Nanobody design against dihydroneopterin aldolase

Target, dihydroneopterin aldolase from Gammaproteobacteria: MTKTAITSLQIRQLELRVHLGWPDIERQHEQTVLLDADIFFPAPPKACTTDHLDDTLCYSALINALREYLQTRKFHLIEHLTHEIYQLIRSHLPVKSHLTVRVTKHPEIQGLTGGIQFSYSDD

Starting nanobody (both chains are numbered sequentially): EVQLVESGGGVVQPGGSLRLSCAASGSSISDSLLAWYRQAPGKQRELVALIFRDGRAHSADSVKGRFTISRVNAKDTVYLQMNSLRPEDTALYYCYMFIASEDYFRPYWGQGTLVTVSS

In silico complex, binder last:
Amino acid sequence: MTKTAITSLQIRQLELRVHLGWPDIERQHEQTVLLDADIFFPAPPKACTTDHLDDTLCYSALINALREYLQTRKFHLIEHLTHEIYQLIRSHLPVKSHLTVRVTKHPEIQGLTGGIQFSYSDD
Amino acid sequence: EVQLVESGGGVVQPGGSLRLSCAASGSSISDSLLAWYRQAPGKQRELVALIFRDGRAHSADSVKGRFTISRVNAKDTVYLQMNSLRPEDTALYYCYMFIASEDYFRPYWGQGTLVTVSS
Repeated sequence: MTKTAITSLQIRQLELRVHLGWPDIERQHEQTVLLDADIFFPAPPKACTTDHLDDTLCYSALINALREYLQTRKFHLIEHLTHEIYQLIRSHLPVKSHLTVRVTKHPEIQGLTGGIQFSYSDD
Repeated sequence: EVQLVESGGGVVQPGGSLRLSCAASGSSISDSLLAWYRQAPGKQRELVALIFRDGRAHSADSVKGRFTISRVNAKDTVYLQMNSLRPEDTALYYCYMFIASEDYFRPYWGQGTLVTVSS
């Protein structure tokens, strides 16, 4: 009854090299997208008190697995890319955690300076 | 305490088949992401196939249609069925398991099993 802390781990602006686009020529070449992810834990990770690496999310392993997975895939739509990134990250998290994934691409469209972002989140 | 032990590697002719097995001990695989990676001499390690907790499987484009990953949770074992093998499939094959629980978020790697495809 002593702790009600809300804890999160956030991936901010991770560059990912992906094959993405509806036109074949766009998809043939790698482009950079940005990943933002918000992970809320169901309870504070044990690492908060133990200071042991094994007691929290190994985000290096997660990021490596994600990059390796994306190297095996090509995508037409940012919606599908985001969903598949969500599924891979979800598989690295406890069932009760809450995950939001946002992916940003920067298509060459006049006047569109902030890019297009798609977000996929747990309920 | 968690260990992954691969088996089933060997020498095979082009066009042949092998089935790799990876037995986990010290933990159940039921809630884990599982994968096979490979590393050829002088090349970076690459993902070959992965299988999600719910059984949805994915194989890399380079082996799609030839390699199939599967899991048998009751045996704590993940498999890689390799068909139509080619010389470029020659590599050290590693089993990978990621355990995600409230207390643990860790990758585990096997020691690897060598697959050689030679004419």

All structures and outcomes here are computed predictions, untested by experiment.

1. Swapping Tyr96 to Pro and Phe105 to Val, both in CDR3, is predicted to strongly disfavor complex formation. In the parent sequence, Tyr96 only grazes the target, while Phe105 packs against target Phe41, Thr56, Leu57 and Pro94 and shares a backbone hydrogen bond with target Cys58. The candidate has no reliable pose. Valine may be too short, or proline may distort the start of CDR3.

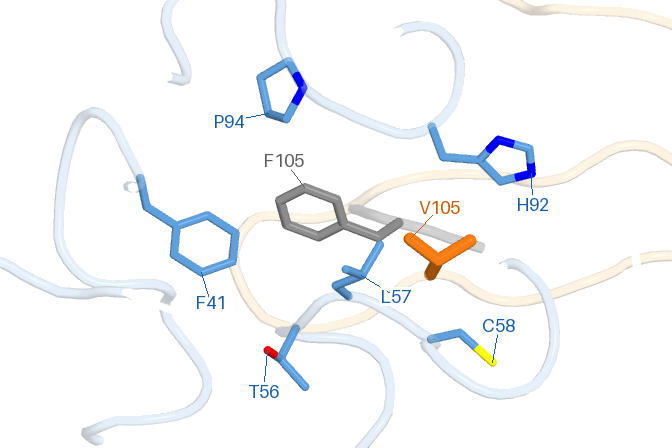
Phe105 to Val, overlaid on the parent pose near target Phe41, Leu57 and Pro94, with the old side chain gray, the new one orange and target residues blue. Each close-up shows one of several predicted models, with close polar atoms joined by dashes; the discussion ignores those that don't recur across predictions.

2. The complex bearing Tyr96 to Phe and Phe105 to Asn is likely much looser than with the parent sequence. Again no dependable pose emerges. Binder position 96 loses only a hydroxyl, whereas 105 trades a well-packed ring for a short amide, but either swap could be responsible.

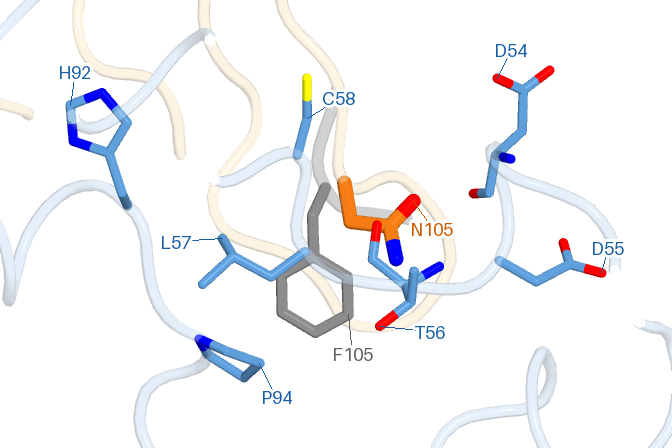
Phe105 to Asn, overlaid on the parent pose near target Thr56, Leu57 and Pro94.

3. The candidate with Arg53 to Tyr in CDR2 and Asp103 to Glu in CDR3 is predicted to perform worse than the parent sequence. Arg53 hydrogen-bonds to the backbone of target Ser91 and Leu93, where a helix ends and positive donors are usually welcome. Tyr53 makes no lasting contact. Glu103 loosens the packing on target Lys46, and binder Pro107 leaves target Cys58.

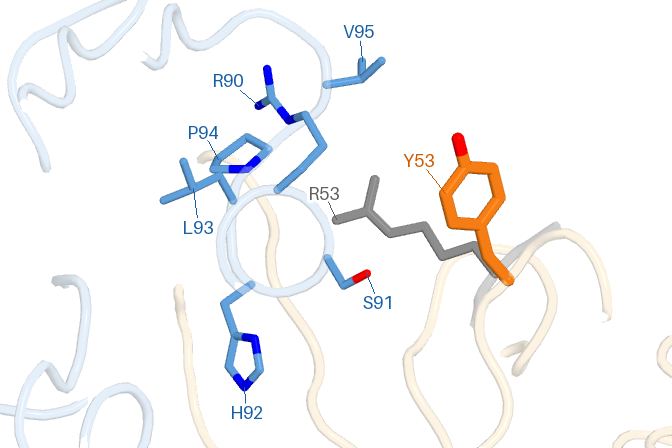
Arg53 to Tyr, with target Ser91, His92 and Leu93.

4. Our calculations indicate that Arg56 to Glu in CDR2, with Ala100 to Asn in CDR3, strongly disfavors complex formation. The salt bridge from Arg56 to target Glu84 gives way to two neighboring negative charges. Asn100 gains hydrogen bonds to the backbone of target Ser91 and Leu93 but stops packing on target His92. Repulsion plausibly outweighs the new bonds.

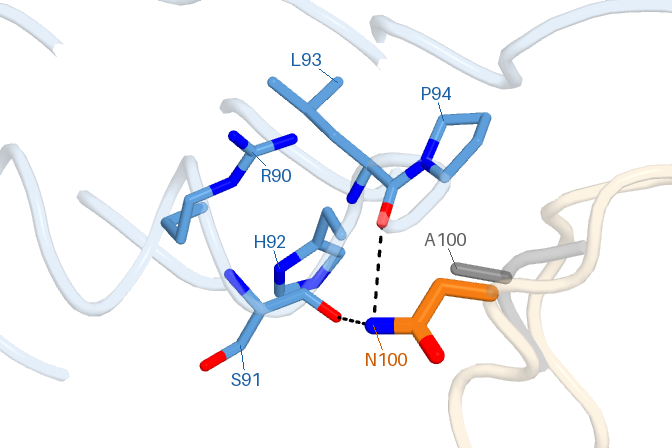
Ala100 to Asn, with target Ser91, His92 and Leu93.

5. With Leu50 to Phe in CDR2 and Tyr96 to Thr, the modelled complex is likely far looser than with the parent sequence. Leu50 rests against target Tyr69, and the candidate cannot be placed with confidence. A rigid ring may fit poorly there, or the binder may need Tyr96 for its own structure.

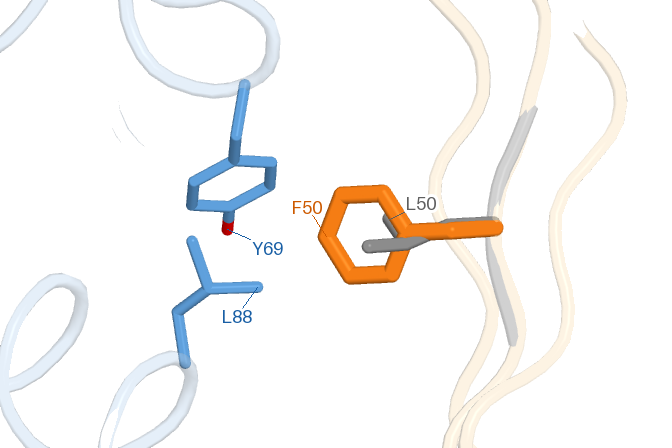
Leu50 to Phe, overlaid on the parent pose beside target Tyr69 and Leu88.

6. The candidate combining Arg53 to Gln with Phe98 to Leu in CDR3 is expected to perform far worse than the parent sequence. Its pose is unresolved. The swaps remove the charged group that bonds to the target backbone at Ser91 and Leu93 and the ring that packs on target His92, so both may weaken the hold on this helix end.

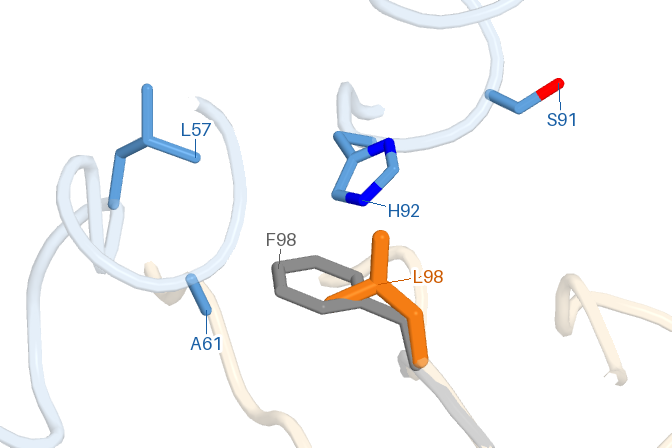
Phe98 to Leu, overlaid on the parent pose near target Leu57, Ala61 and His92.

7. Computationally, His58 to Ser in CDR2 together with Phe105 to Tyr disfavors complex formation. His58 packs on target Tyr69 and Arg73 and hydrogen-bonds to target Thr72, while the smaller serine only brushes the first two. Tyr105 keeps the phenylalanine's packing but lacks its backbone bond to target Cys58.

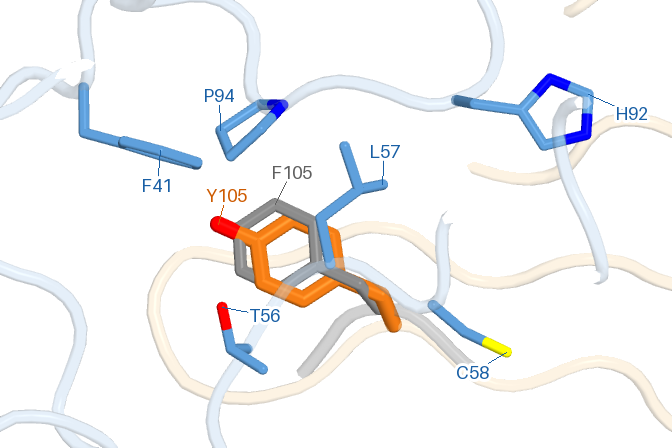
Phe105 to Tyr, with target Phe41, Thr56, Leu57, Cys58 and Pro94.

8. The complex bearing Arg53 to Thr and, in CDR3, Arg106 to Lys is predicted to be looser than with the parent sequence. Lys106 preserves the packing and salt bridge with target Asp54. Thr53 has no stable contact, and binder Pro107 again leaves target Cys58. The loss of arginine's long reach at binder position 53 seems the likelier cause.

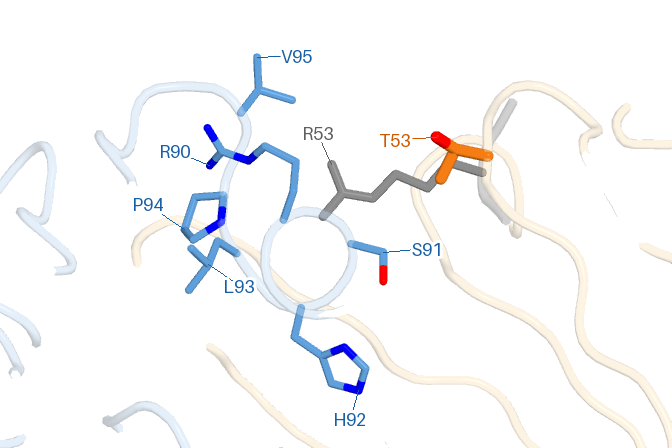
Arg53 to Thr, with target Ser91, His92 and Leu93.

9. The candidate with Ser101 to Thr and Phe105 to Gln, both in CDR3, is predicted to outperform the parent sequence. Thr101, like serine, just skims target Pro94. Gln105 gives up packing on target Phe41 and Thr56 but retains it on Leu57 and Pro94. It keeps the backbone bond to target Cys58 and adds hydrogen bonds to the backbone of Thr56 and Leu57. A long polar side chain apparently suits this loop. Both swaps enter the parent sequence.

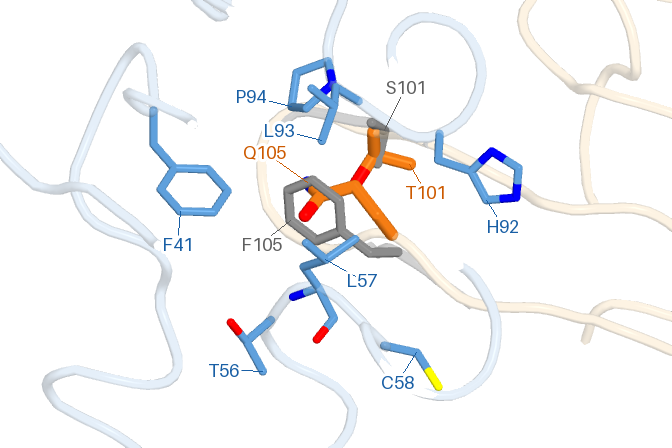
Phe105 to Gln and Ser101 to Thr, with target Thr56, Leu57, Cys58 and Pro94.

10. In our calculations, His58 to Asn with Phe98 to His strongly disfavors complex formation. Asn58 still packs on target Tyr69 but loses target Arg73 and the hydrogen bond to Thr72. Phe98 now covers target Leu57, Ala61 and His92, whereas the more polar His98 reaches only His92. Binder Leu33 picks up target Leu88, evidently too little to compensate.

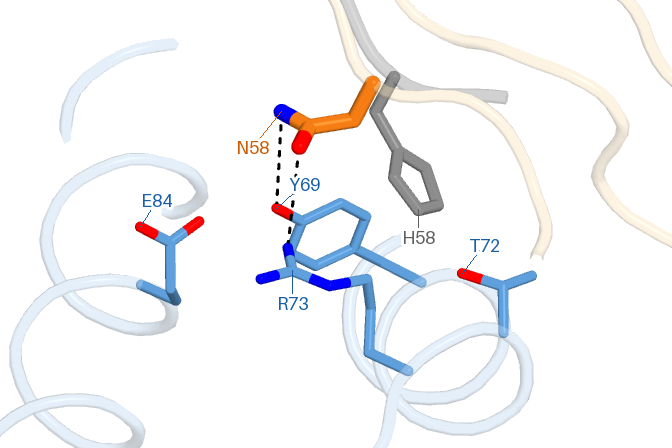
His58 to Asn, with target Tyr69, Thr72 and Arg73.

11. With Asp103 to Tyr and Tyr104 to Ser in CDR3, the predicted complex is about as tight as with the parent sequence. Asp103 packs on target Lys46 and Tyr104 on target Asp55, and neither replacement holds a contact. Binder Gln105 also loses its bond to the target Leu57 backbone. These contacts seem to contribute little here, and the swaps are not kept.

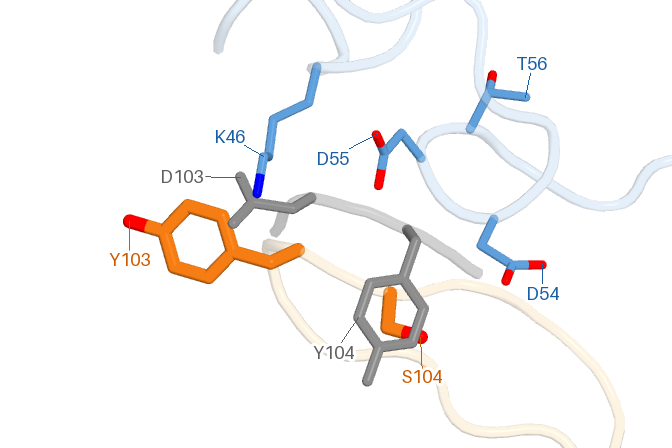
Asp103 to Tyr and Tyr104 to Ser, with target Lys46, Asp54 and Asp55.

12. The candidate with Asp31 to Phe in CDR1 and Gln105 to Phe is expected to perform worse than the parent sequence. Neither residue at binder position 31 engages the target steadily. Phe105 regains target Phe41 but forfeits glutamine's hydrogen bonds to the target's Thr56 to Cys58 stretch. Binder Phe98 also leaves target Ala61, and binder Pro107 leaves target Cys58. This supports glutamine at 105, though the CDR1 swap could contribute.

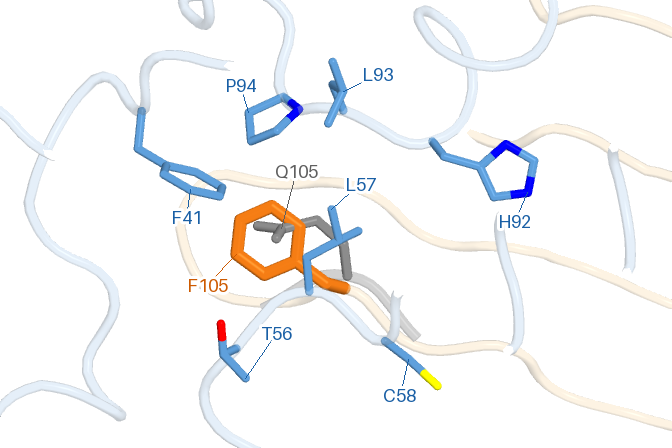
Gln105 to Phe, with target Phe41, Thr56, Leu57, Cys58 and Pro94.

13. Our calculations indicate that Asp54 to Asn in CDR2, with Phe98 to Tyr, favors complex formation. Binder position 54 has no steady contact either way. Tyr98 drops target Leu57, keeps Ala61 and His92, and hydrogen-bonds to the target Cys58 backbone, probably through its new hydroxyl. Binder Gln105 loses its own bond to that cysteine. Framework Asp61 gains packing and a backbone bond with target Thr72, while binder Arg53 nears the like-charged target Arg90. Both swaps join the parent sequence.

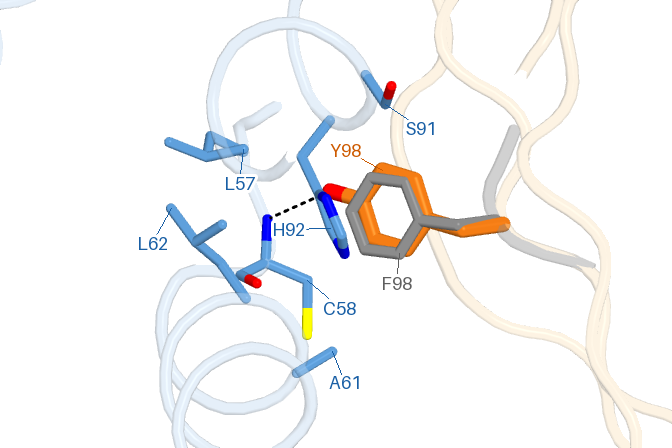
Phe98 to Tyr, with target Leu57, Cys58, Ala61 and His92.

14. The complex bearing Phe52 to Asn in CDR2 and Tyr104 to Asn is predicted to be much looser than with the parent sequence. No trustworthy pose is found. Phe52 packs against target Gln87 and Leu88, a helix surface that a small amide would cover poorly. Tyr104 has no steady contact in this parent, so suspicion falls mainly on the CDR2 swap.

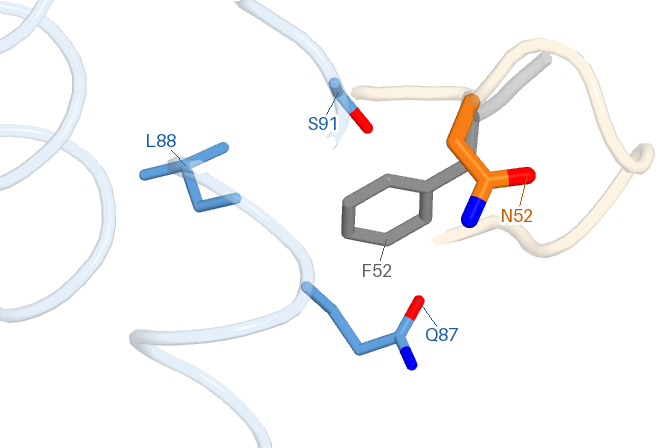
Phe52 to Asn, overlaid on the parent pose near target Gln87, Leu88 and Ser91.

15. The candidate with Leu50 to Asn and, in CDR3, Glu102 to Asp is predicted to perform far worse than the parent sequence. It too lacks a convincing pose. Glu102 only grazes target Pro42 and Pro94, so removing the nonpolar partner of target Tyr69 looks the more damaging change.

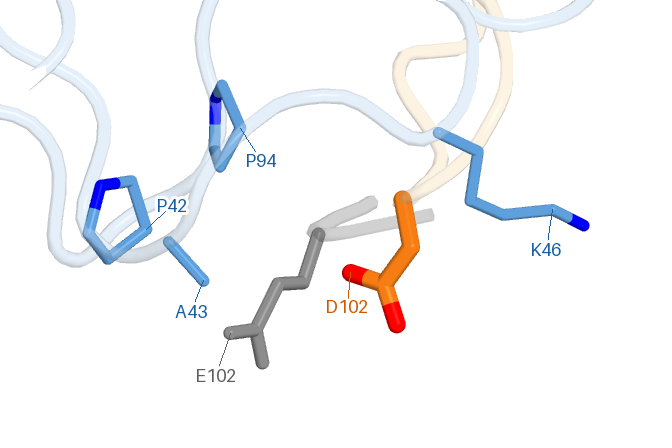
Glu102 to Asp, overlaid on the parent pose near target Pro42, Lys46 and Pro94.

16. Swapping Ser32 to Arg in CDR1 and Tyr104 to Leu is computed to favor complex formation. Arg32, like serine, has no steady contact, but Leu104 packs on target Asp54. Binder Asp103 gains a salt bridge to target Lys46, and binder Gln105 a backbone bond to target Asp54, suggesting that CDR3 sits more snugly. Binder Arg53 parts from target Arg90, losing both a backbone hydrogen bond and a repulsion. The parent sequence takes both swaps.

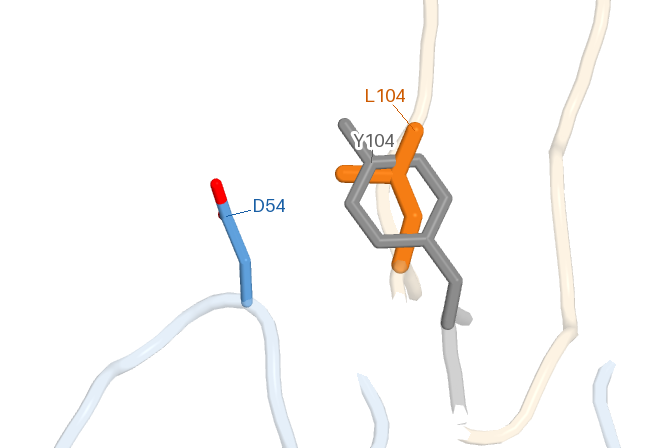
Tyr104 to Leu, with target Asp54.

17. With Tyr96 to His and Pro107 to Ala in CDR3, the modelled complex is likely far looser than with the parent sequence. Its pose is uncertain. Pro107 packs on target Cys58 and Ala61 and may stiffen the loop in a way alanine cannot. Tyr96 only brushes target Ala61 and His92, so its contacts explain little.

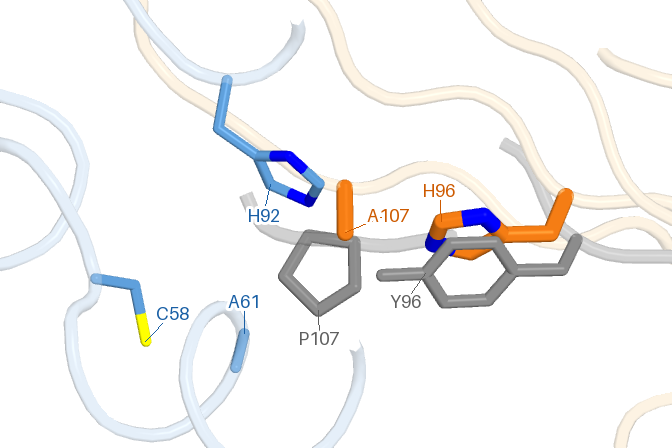
Pro107 to Ala and Tyr96 to His, overlaid on the parent pose near target Cys58, Ala61 and His92.

18. The candidate with Phe52 to Leu and Leu104 to Pro is expected to perform far worse than the parent sequence. Leu52 still packs on target Gln87 and Leu88 but misses Tyr69. Pro104 stays on target Asp54 yet may reshape CDR3, since binder Asp103 approaches the like-charged target Asp55 and binder Gln105 leaves target Pro94.

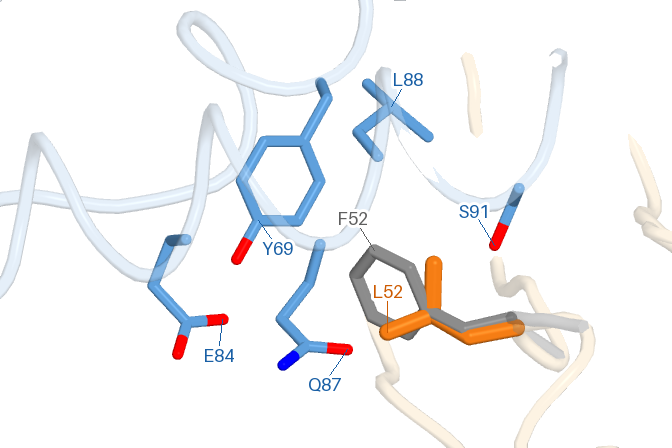
Phe52 to Leu, with target Tyr69, Gln87 and Leu88.

The best design is candidate 16, which carries Ser32 to Arg, Asp54 to Asn, Phe98 to Tyr, Ser101 to Thr, Tyr104 to Leu and Phe105 to Gln. It has a confidently modelled interface and is predicted to be far better than the start.

Final nanobody: EVQLVESGGGVVQPGGSLRLSCAASGSSISDRLLAWYRQAPGKQRELVALIFRNGRAHSADSVKGRFTISRVNAKDTVYLQMNSLRPEDTALYYCYMYIATEDLQRPYWGQGTLVTVSS

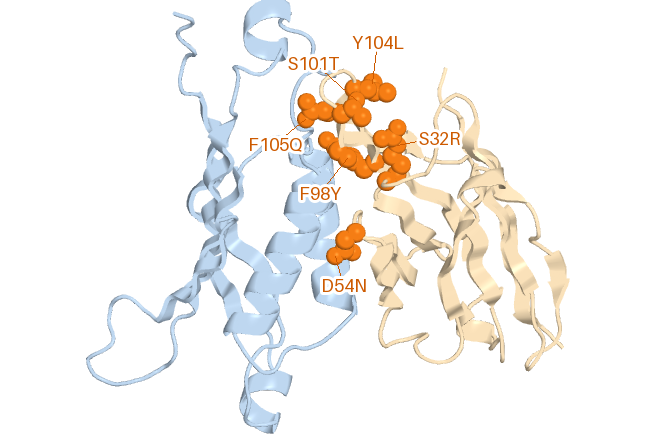
The final complex, with the target pale blue, the binder pale orange and side chains that differ from the start as orange spheres.

Because every candidate pairs two swaps, preferences at single positions are inferences. On the target's helices, the predictions favor nonpolar packing by binder Leu50 and Phe52 around target Tyr69 and Leu88, with binder His58 bonding to target Thr72. They favor arginine at binder 53 for the target backbone near Leu93, and at binder 56 opposite target Glu84. In the final model, binder Tyr37 and Arg45 also hold target Glu68, and binder Asn54 bonds to target Gln87.

Along the target's Asp54 to Cys58 loop, the predictions favor CDR3 residues that both pack and hydrogen-bond, namely Tyr98 and Gln105. Binder Leu104, a basic residue at 106 and Pro107 add packing, and binder Asp103 pairs with target Lys46.

The predictions argue against negative charge facing target Glu84, smaller side chains at binder positions 52, 53, 58 and 98, and proline at binder 104. Binder Tyr96 is best left alone: although it hardly meets the target, no candidate that replaces it yields a reliable pose.